The starting design is a 123-residue nanobody with no reliably predicted position on its target, the bacterial transcription elongation factor GreA. Every structure and binding effect here is a computed estimate, not a measurement.

Target sequence: MSNDSMLSQEGFDKLTKELEFLKGPERQRIAENIREAKSHGDLKENAMYHEAKLNQTRLESRIAELERVLMHAQIIDMEHEEGTAHLGSKIVLEDLEWGDKMKIELVGAFEADPINDLISVAAPMGAALLGKRAGEEIEVEAPAGTQKYKILSVD

Starting design: QVQLVESGGGLVQAGGSLRLSCTASGRNFLIAKMAWFRQAPGKERDRVSAIIVYFGLTWYHDSVKGRFTISRDNAKNTVYLQMNSLKPEDTAVYYCAALIRDPDSDGKKKTYWGQGTQVTVSS

Modelled complex:
């Protein structure tokens, strides 16, 4: 239950800003889209209206989720040695199989978004990185077998 | 044995968009990593973008950052390349590659290649 609530101070601030945006400008924009969809009529009105209502449902669901997470947030400020990976670290990794270099940021479970290079410290990759330094190699188990990485930089 | 099939190529005007797809098929295989490469006439094959499947980490060549997006659908063993703001310089044969562990790999991961799909961007 508490894994969702672990945030850095930066993470908490980002989610607070998102919540403010969603409750203000974005909610107003979607309300305007619904009003516009109602004003057209016939086939265009039906498709536009249903899309706008779906977006409203998604918006309100996200707002409720953010309010819950922020209400129960546990802000984690990890003490760490300089140059070691921790919650909030930005890390450059080299994939040792194909040589690709990837930049990631270590975040809490709620903030995780691998498509945008935000990796949970609770996930296998994040856990393997905690406490490591540039120059170290890590191995991470995955369904297709072990994957090997070299840490090129931390922060 | 595993096969990769690309689709979605074609002719498009500069500034336009295309979405490539690549589907892996076969029995008893696991995909570790997928990538898109491209080869223009008279040039070497270049890596365009890659995704580490399990972790969702992505990489982009600098020439396509902000314009191309790699994504995947695990349920269909399919990777996509959304190409926006296309330029004539993007004209090439695009190849899908995948790093795969299957029965024929004897416990090791091997790279498999598709046959390619032509993308032509006219000015």
């Amino acid at each position: 239950m508490s894994n969702d609530s672990m945030l850095s101070q930066e993470g908490f601030d980002k989610l607070t800003k998102e919540l403010e945006f969603l409750k203000g400008p974005e909610r107003q924009r979607i309300a305007e889209n619904i009003r516009e969809a109602k004003s057209h009529g016939d086939l265009k009105e039906n498709a536009m209206y249903h899309e706008a209502k779906l977006n409203q449902t998604r918006l309100e669901s996200r707002i409720a989720e953010l309010e819950r997470v922020l209400m129960h947030a546990q802000i984690i400020d990890m003490e760490h040695e300089e140059g070691t990976a921790h919650l909030g670290s930005k890390i450059v990794l080299e994939d040792l199989e194909w040589g690709d270099k990837m930049k990631i940021e270590l975040v809490g479970a709620f903030e995780a978004d691998p498509i945008n290079d935000l990796i949970s410290v609770a996930a296998p990759m994040g856990a393997a990185l905690l406490g490591k330094r540039a120059g170290e190699e890590i191995e991470v188990e995955a369904p297709a077998g072990t994957q090997k990485y070299k840490i090129l930089s931390v922060d | 044995q595993v096969q990769l099939v690309e689709s979605g190529g074609g002719l498009v005007q500069a500034g336009g968009s295309l979405r490539l797809s690549c589907t892996a098929s076969g029995r008893n295989f696991l995909i570790a990593k997928m990538a898109w490469f491209r080869q223009a006439p008279g040039k070497e094959r270049d890596r365009v973008s890659a995704i580490i499947v399990y972790f969702g980490l992505t990489w982009y060549h600098d020439s396509v950052k902000g314009r191309f997006t790699i994504s995947r659908d695990n349920a269909k063993n399919t990777v996509y390349l959304q190409m926006n703001s296309l330029k004539p310089e993007d004209t090439a044969v695009y190849y899908c590659a995948a790093l795969i562990r299957d029965p024929d790999s004897d416990g090791k991961k091997k790279t498999y290649w598709g046959q390619g799909t032509q993308v032509t961007v006219s000015s």

Residues are numbered sequentially along each chain, not by an antibody scheme. All substitutions are in the binder.

Problem: A variant combines Ile52 to Ser and Phe55 to Arg in CDR2 with Lys109 to Asn in CDR3. Does the binder become less sticky?

Solution: Yes, it is predicted to be less sticky, so the starting design stays. Neither can be placed reliably, so contacts offer no explanation.

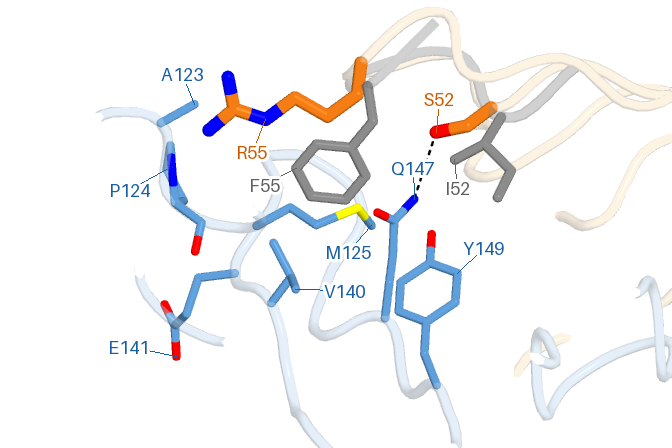
Phe55 to Arg and Ile52 to Ser, old side chains gray and new ones orange, with target residues including Met125, Val140 and Tyr149 in blue. Throughout, dashed lines are the polar contacts of just the one model drawn; the discussion ignores those that don't recur across predictions.

Problem: Do Ile31 to Met and Ala35 to Met in CDR1, with Leu99 to Ile in CDR3, hurt binding?

Solution: Yes, they hurt predicted binding and are dropped. The binder's position remains uncertain, as does the cause.

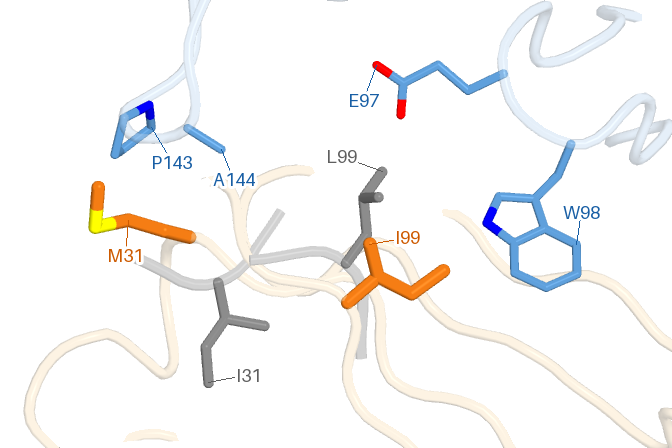
Leu99 to Ile and Ile31 to Met, with target Glu97, Trp98, Pro143 and Ala144.

Problem: With Ile52 to Tyr in CDR2 and Arg101 to Leu in CDR3, would the binder lose grip?

Solution: No, its modelled grip tightens, making this the best design so far. A defined interface appears: Tyr52 hydrogen-bonds to target Asp95 and Asp100 and lies against Asp95, Met102 and Tyr149, while Leu101 meets target Ala144. A ring with a hydroxyl plausibly suits this partly acidic, partly hydrophobic patch, though either substitution could be responsible.

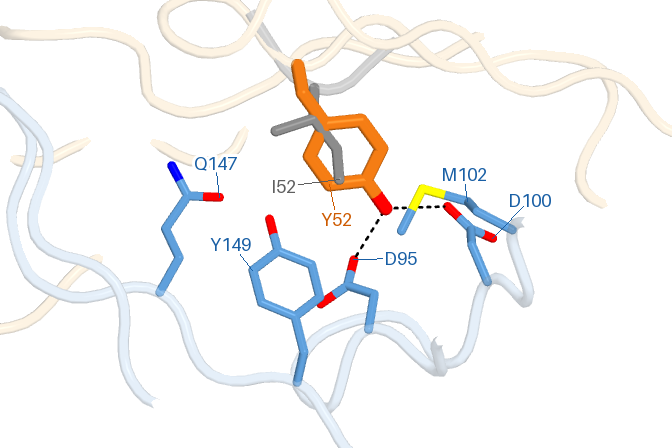
Ile52 to Tyr, with target Asp95, Asp100, Met102 and Tyr149.

Problem: In CDR3, Leu99 rests on target Glu97 and Trp98, Leu101 on target Ala144, and Thr111 hydrogen-bonds to target Trp98. Predict how Leu99 to Tyr, Leu101 to Tyr and Thr111 to Asp together affect complex formation.

Solution: It is predicted to be essentially unaffected, and the variant is set aside. Both tyrosines keep the leucines' partners, while Asp111 only grazes Trp98 and binder Leu57 leaves target Pro114.

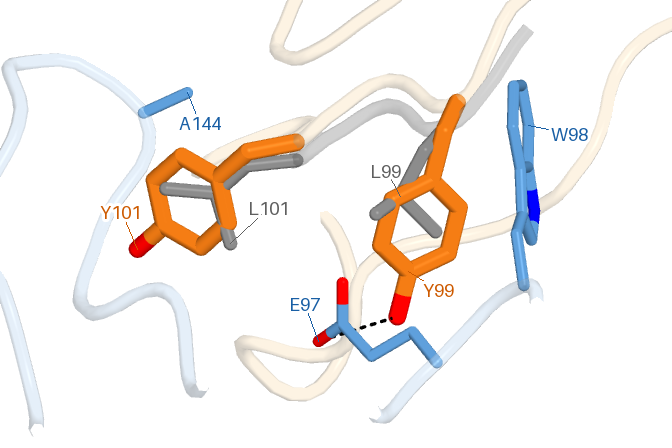
Leu99 to Tyr and Leu101 to Tyr, with target Glu97, Trp98 and Ala144.

Problem: Tyr54 in CDR2 lies against target loop residues Ala142 and Pro143. In your view, does Tyr54 to Asp make the binder stick better?

Solution: Yes, predicted binding improves, and Asp54 is kept. It preserves that packing and hydrogen-bonds to the backbone of target Ala144, while Tyr52 settles against target Asp100. These gains apparently outweigh losing Leu99's contact with target Glu97 and Thr111's hydrogen bond.

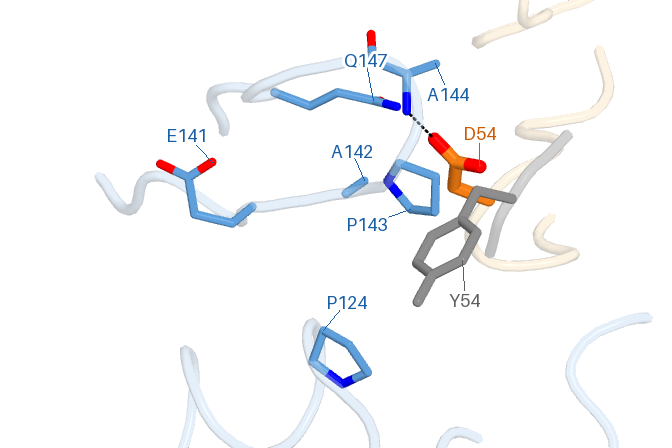
Tyr54 to Asp, with target Ala142, Pro143 and Ala144.

Problem: Asp54 now holds the target loop from Ala142 to Ala144. True or false: the Asp54 to Gly variant binds less tightly than the best design so far.

Solution: True, computed binding is far weaker, so Asp54 stays. Glycine only brushes target Pro143, and binder Tyr52, Trp59 and Leu101 also lose packing. Holding this loop probably takes a side chain.

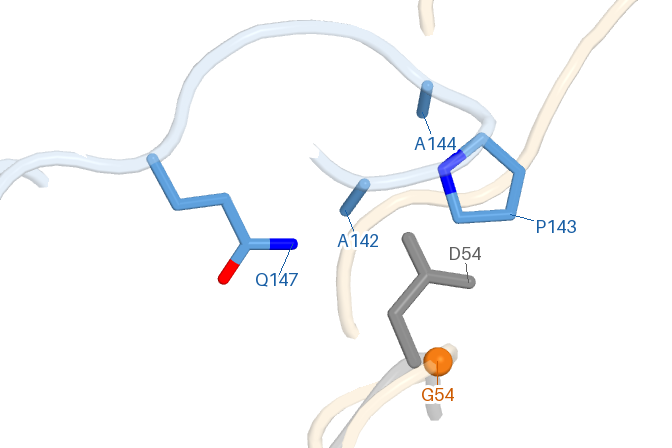
Asp54 to Gly, with target Ala142, Pro143 and Ala144.

Problem: Ile31 skims target Ala144, and Leu57 in CDR2 nestles among target Met102, Ile104, Ile119 and Met125. With Ile31 to Phe and Leu57 to Ser, does the binder become less sticky?

Solution: Yes, it is predicted to be much less sticky, with no dependable placement, and both are dropped. Small, polar serine likely suits that hydrophobic patch poorly, but bulky Phe31 may share the blame.

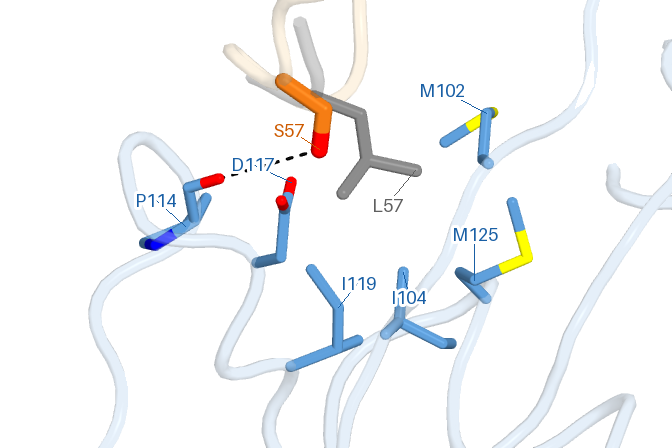
Leu57 to Ser, with target Met102, Ile104, Ile119 and Met125.

Problem: Lys109 forms a salt bridge with target Glu97 and a hydrogen bond to the backbone of target Thr146. Does Lys109 to Arg hurt binding?

Solution: No, it is predicted to help, and is carried forward. Arginine makes the same contacts, so they do not explain the gain. Its broader charged group may simply fit better.

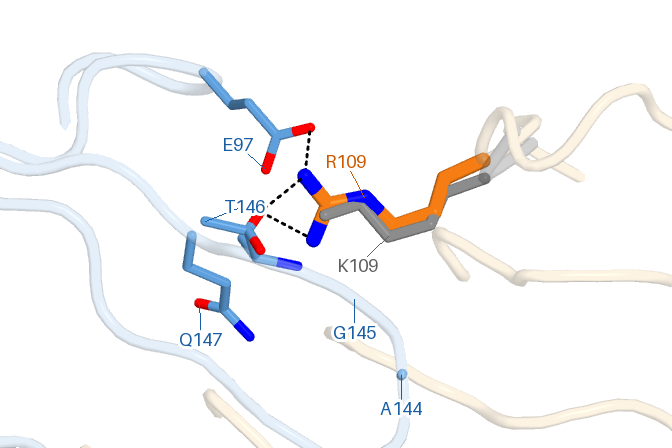
Lys109 to Arg, with target Glu97 and Thr146.

Problem: Asp54 grips the target's Ala142 to Ala144 loop, while Thr58 in CDR2 hardly reaches target Met102. Would you expect Asp54 to Tyr with Thr58 to His to stick better?

Solution: No, modelled binding stays roughly where it was, and neither is kept. Tyr54 retains the packing without the backbone hydrogen bond, and Leu57 trades target Ile104 for Tyr149. His58 gains contact with target Ile115, perhaps offsetting the lost bond.

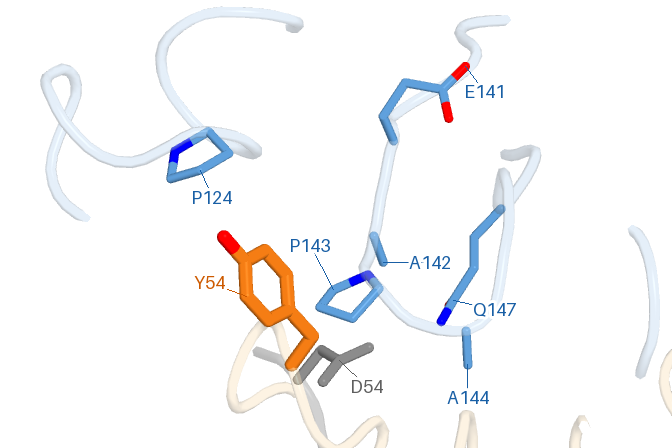
Asp54 to Tyr, with target Ala142, Pro143 and Ala144.

Problem: Leu30 in CDR1 rests on target Ala144, and Tyr52 hydrogen-bonds to target Asp95 and Asp100. True or false: Leu30 to Tyr with Tyr52 to Phe weakens binding.

Solution: True, predicted binding falls sharply, and the variant is discarded. Tyr30 adds contact with target Pro143. Phe52 keeps most ring contacts but loses the hydrogen bonds, and binder Lys33 switches a salt bridge from target Glu97 to Asp100. The missing hydroxyl is the likely cause, though it is not tested alone.

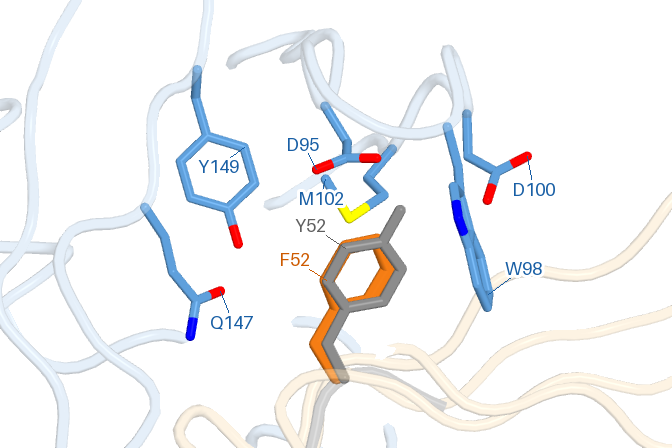
Tyr52 to Phe, with target Asp95, Asp100, Met102 and Tyr149.

Problem: Besides bonding to those aspartates, Tyr52 presses against target Met102 and Tyr149. Would Tyr52 to Asp loosen the binder's grip?

Solution: Yes, the computed grip loosens greatly, so Tyr52 remains. Asp52 offers only a hydrogen bond to target Tyr149, and binder Asp54 loses its bond to the target backbone. Removing the ring and placing negative charge near target aspartates probably both hurt.

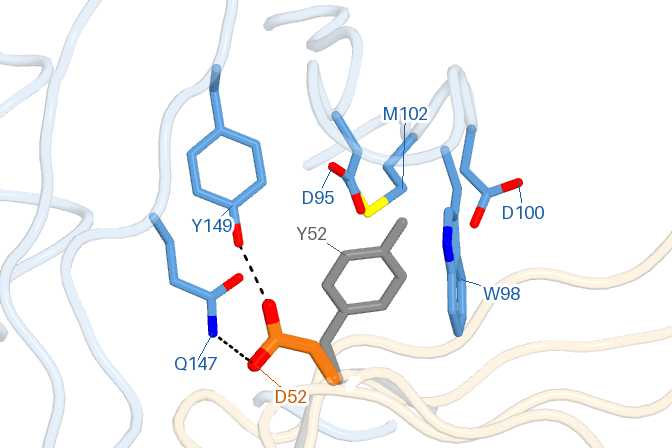
Tyr52 to Asp, with target Asp95, Asp100 and Tyr149.

Problem: Leu30 contacts target Ala144, and Gly56 in CDR2 brushes target Pro114 and Ile115. Predict the effect of Leu30 to Gly with Gly56 to Ala on complex formation.

Solution: Little change is predicted, and the best design so far stands. Ala56 touches the same residues lightly. Gly30 scarcely reaches target Ala144 and Leu101 loses its packing there, suggesting that these contacts contribute little.

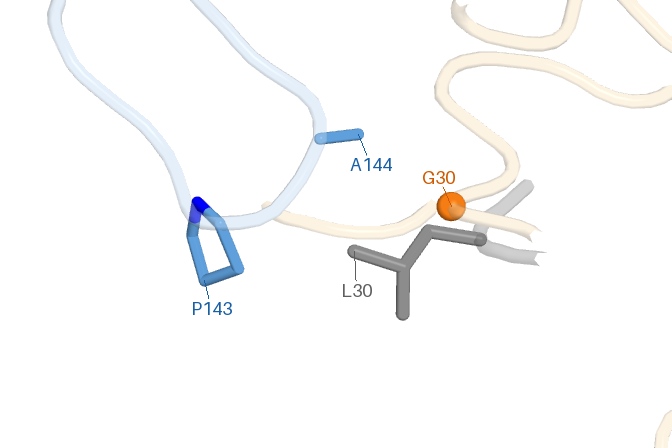
Leu30 to Gly, with target Pro143 and Ala144.

Problem: Phe55 sits among target Met125, Val140, Ala142, Gln147 and Tyr149. Does Phe55 to Tyr make the binder less sticky?

Solution: Yes, far less sticky in the prediction, so Phe55 stays. Of those partners, Tyr55 keeps only Met125 and Val140, and neighbouring Asp54 loses its hydrogen bond to target Ala144. This largely hydrophobic pocket seems unable to accommodate the added hydroxyl.

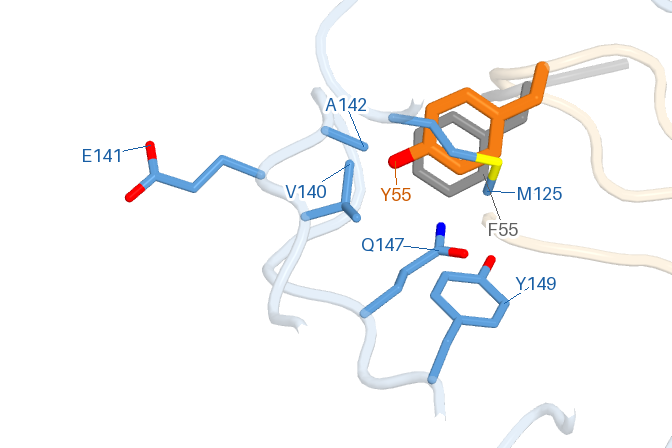
Phe55 to Tyr, with target Met125, Val140, Ala142, Gln147 and Tyr149.

Problem: Lys33 in CDR1 forms salt bridges with target Asp95 and Glu97 and leans on target Trp98. Leu30 meets target Ala144, and Thr58 grazes target Met102. Do Leu30 to Phe, Lys33 to Arg and Thr58 to Ala together hurt binding?

Solution: No, they help predicted binding, and all are kept. Phe30 covers target Pro143 and Ala144, Arg33 retains lysine's contacts and adds packing against target Glu97, and Ala58 makes only glancing contacts. Binder Ile51 and the Gly56 backbone now engage target Ile115, and Asp54 hydrogen-bonds to target Gln147. The broader interface may explain the gain, but no single substitution can be credited.

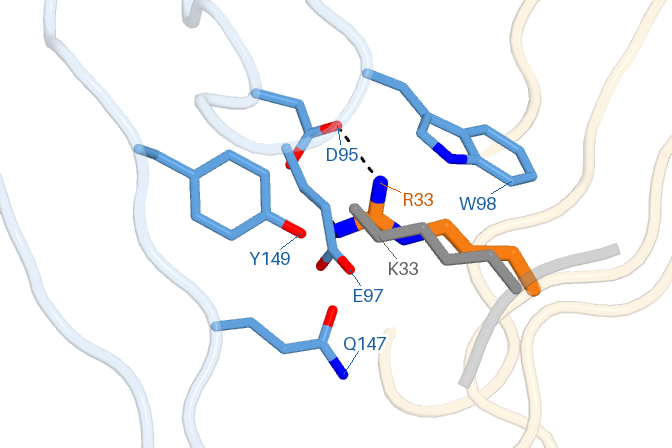
Lys33 to Arg, with target Asp95, Glu97 and Trp98.

Problem: Tyr52 still spans target Asp95, Asp100, Met102 and Tyr149. If Tyr52 to Glu were made, would the binder lose grip?

Solution: Yes, its predicted grip loosens drastically, and the variant is rejected. The binder can no longer be placed reliably. As with aspartate, charge repulsion and the lost ring are plausible causes.

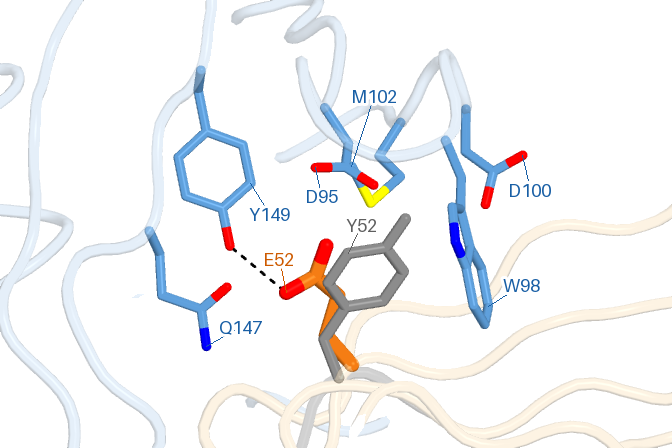
Tyr52 to Glu, with target Asp95, Asp100, Met102 and Tyr149.

The best design overall carries Leu30 to Phe, Lys33 to Arg, Ile52 to Tyr, Tyr54 to Asp, Thr58 to Ala, Arg101 to Leu and Lys109 to Arg. It has a confidently modelled interface and is predicted to bind far better than the start.

Final design: QVQLVESGGGLVQAGGSLRLSCTASGRNFFIARMAWFRQAPGKERDRVSAIYVDFGLAWYHDSVKGRFTISRDNAKNTVYLQMNSLKPEDTAVYYCAALILDPDSDGKRKTYWGQGTQVTVSS

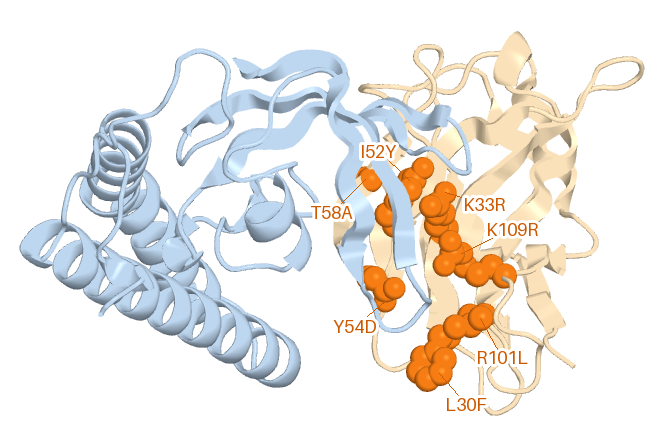
The whole final complex, target pale blue and binder pale orange, with side chains that differ from the start as orange spheres.

Against GreA, the predictions favor an interface centred on the binder's CDR2. Position 52 calls for tyrosine, with a ring for packing and a hydroxyl for target Asp95 and Asp100. Aspartate at 54 suits the target's Ala142 to Ala144 loop, while nonpolar Phe55 and Leu57 cover the hydrophobic surface around target Met125. Arginines at binder positions 33 and 109 complement the acidic patch at target Asp95 and Glu97, and binder positions 30 and 58 appear more tolerant. The predictions argue against acids at 52, glycine at 54 and tyrosine at 55 and, less certainly because other substitutions accompany them, phenylalanine at 52 and serine at 57.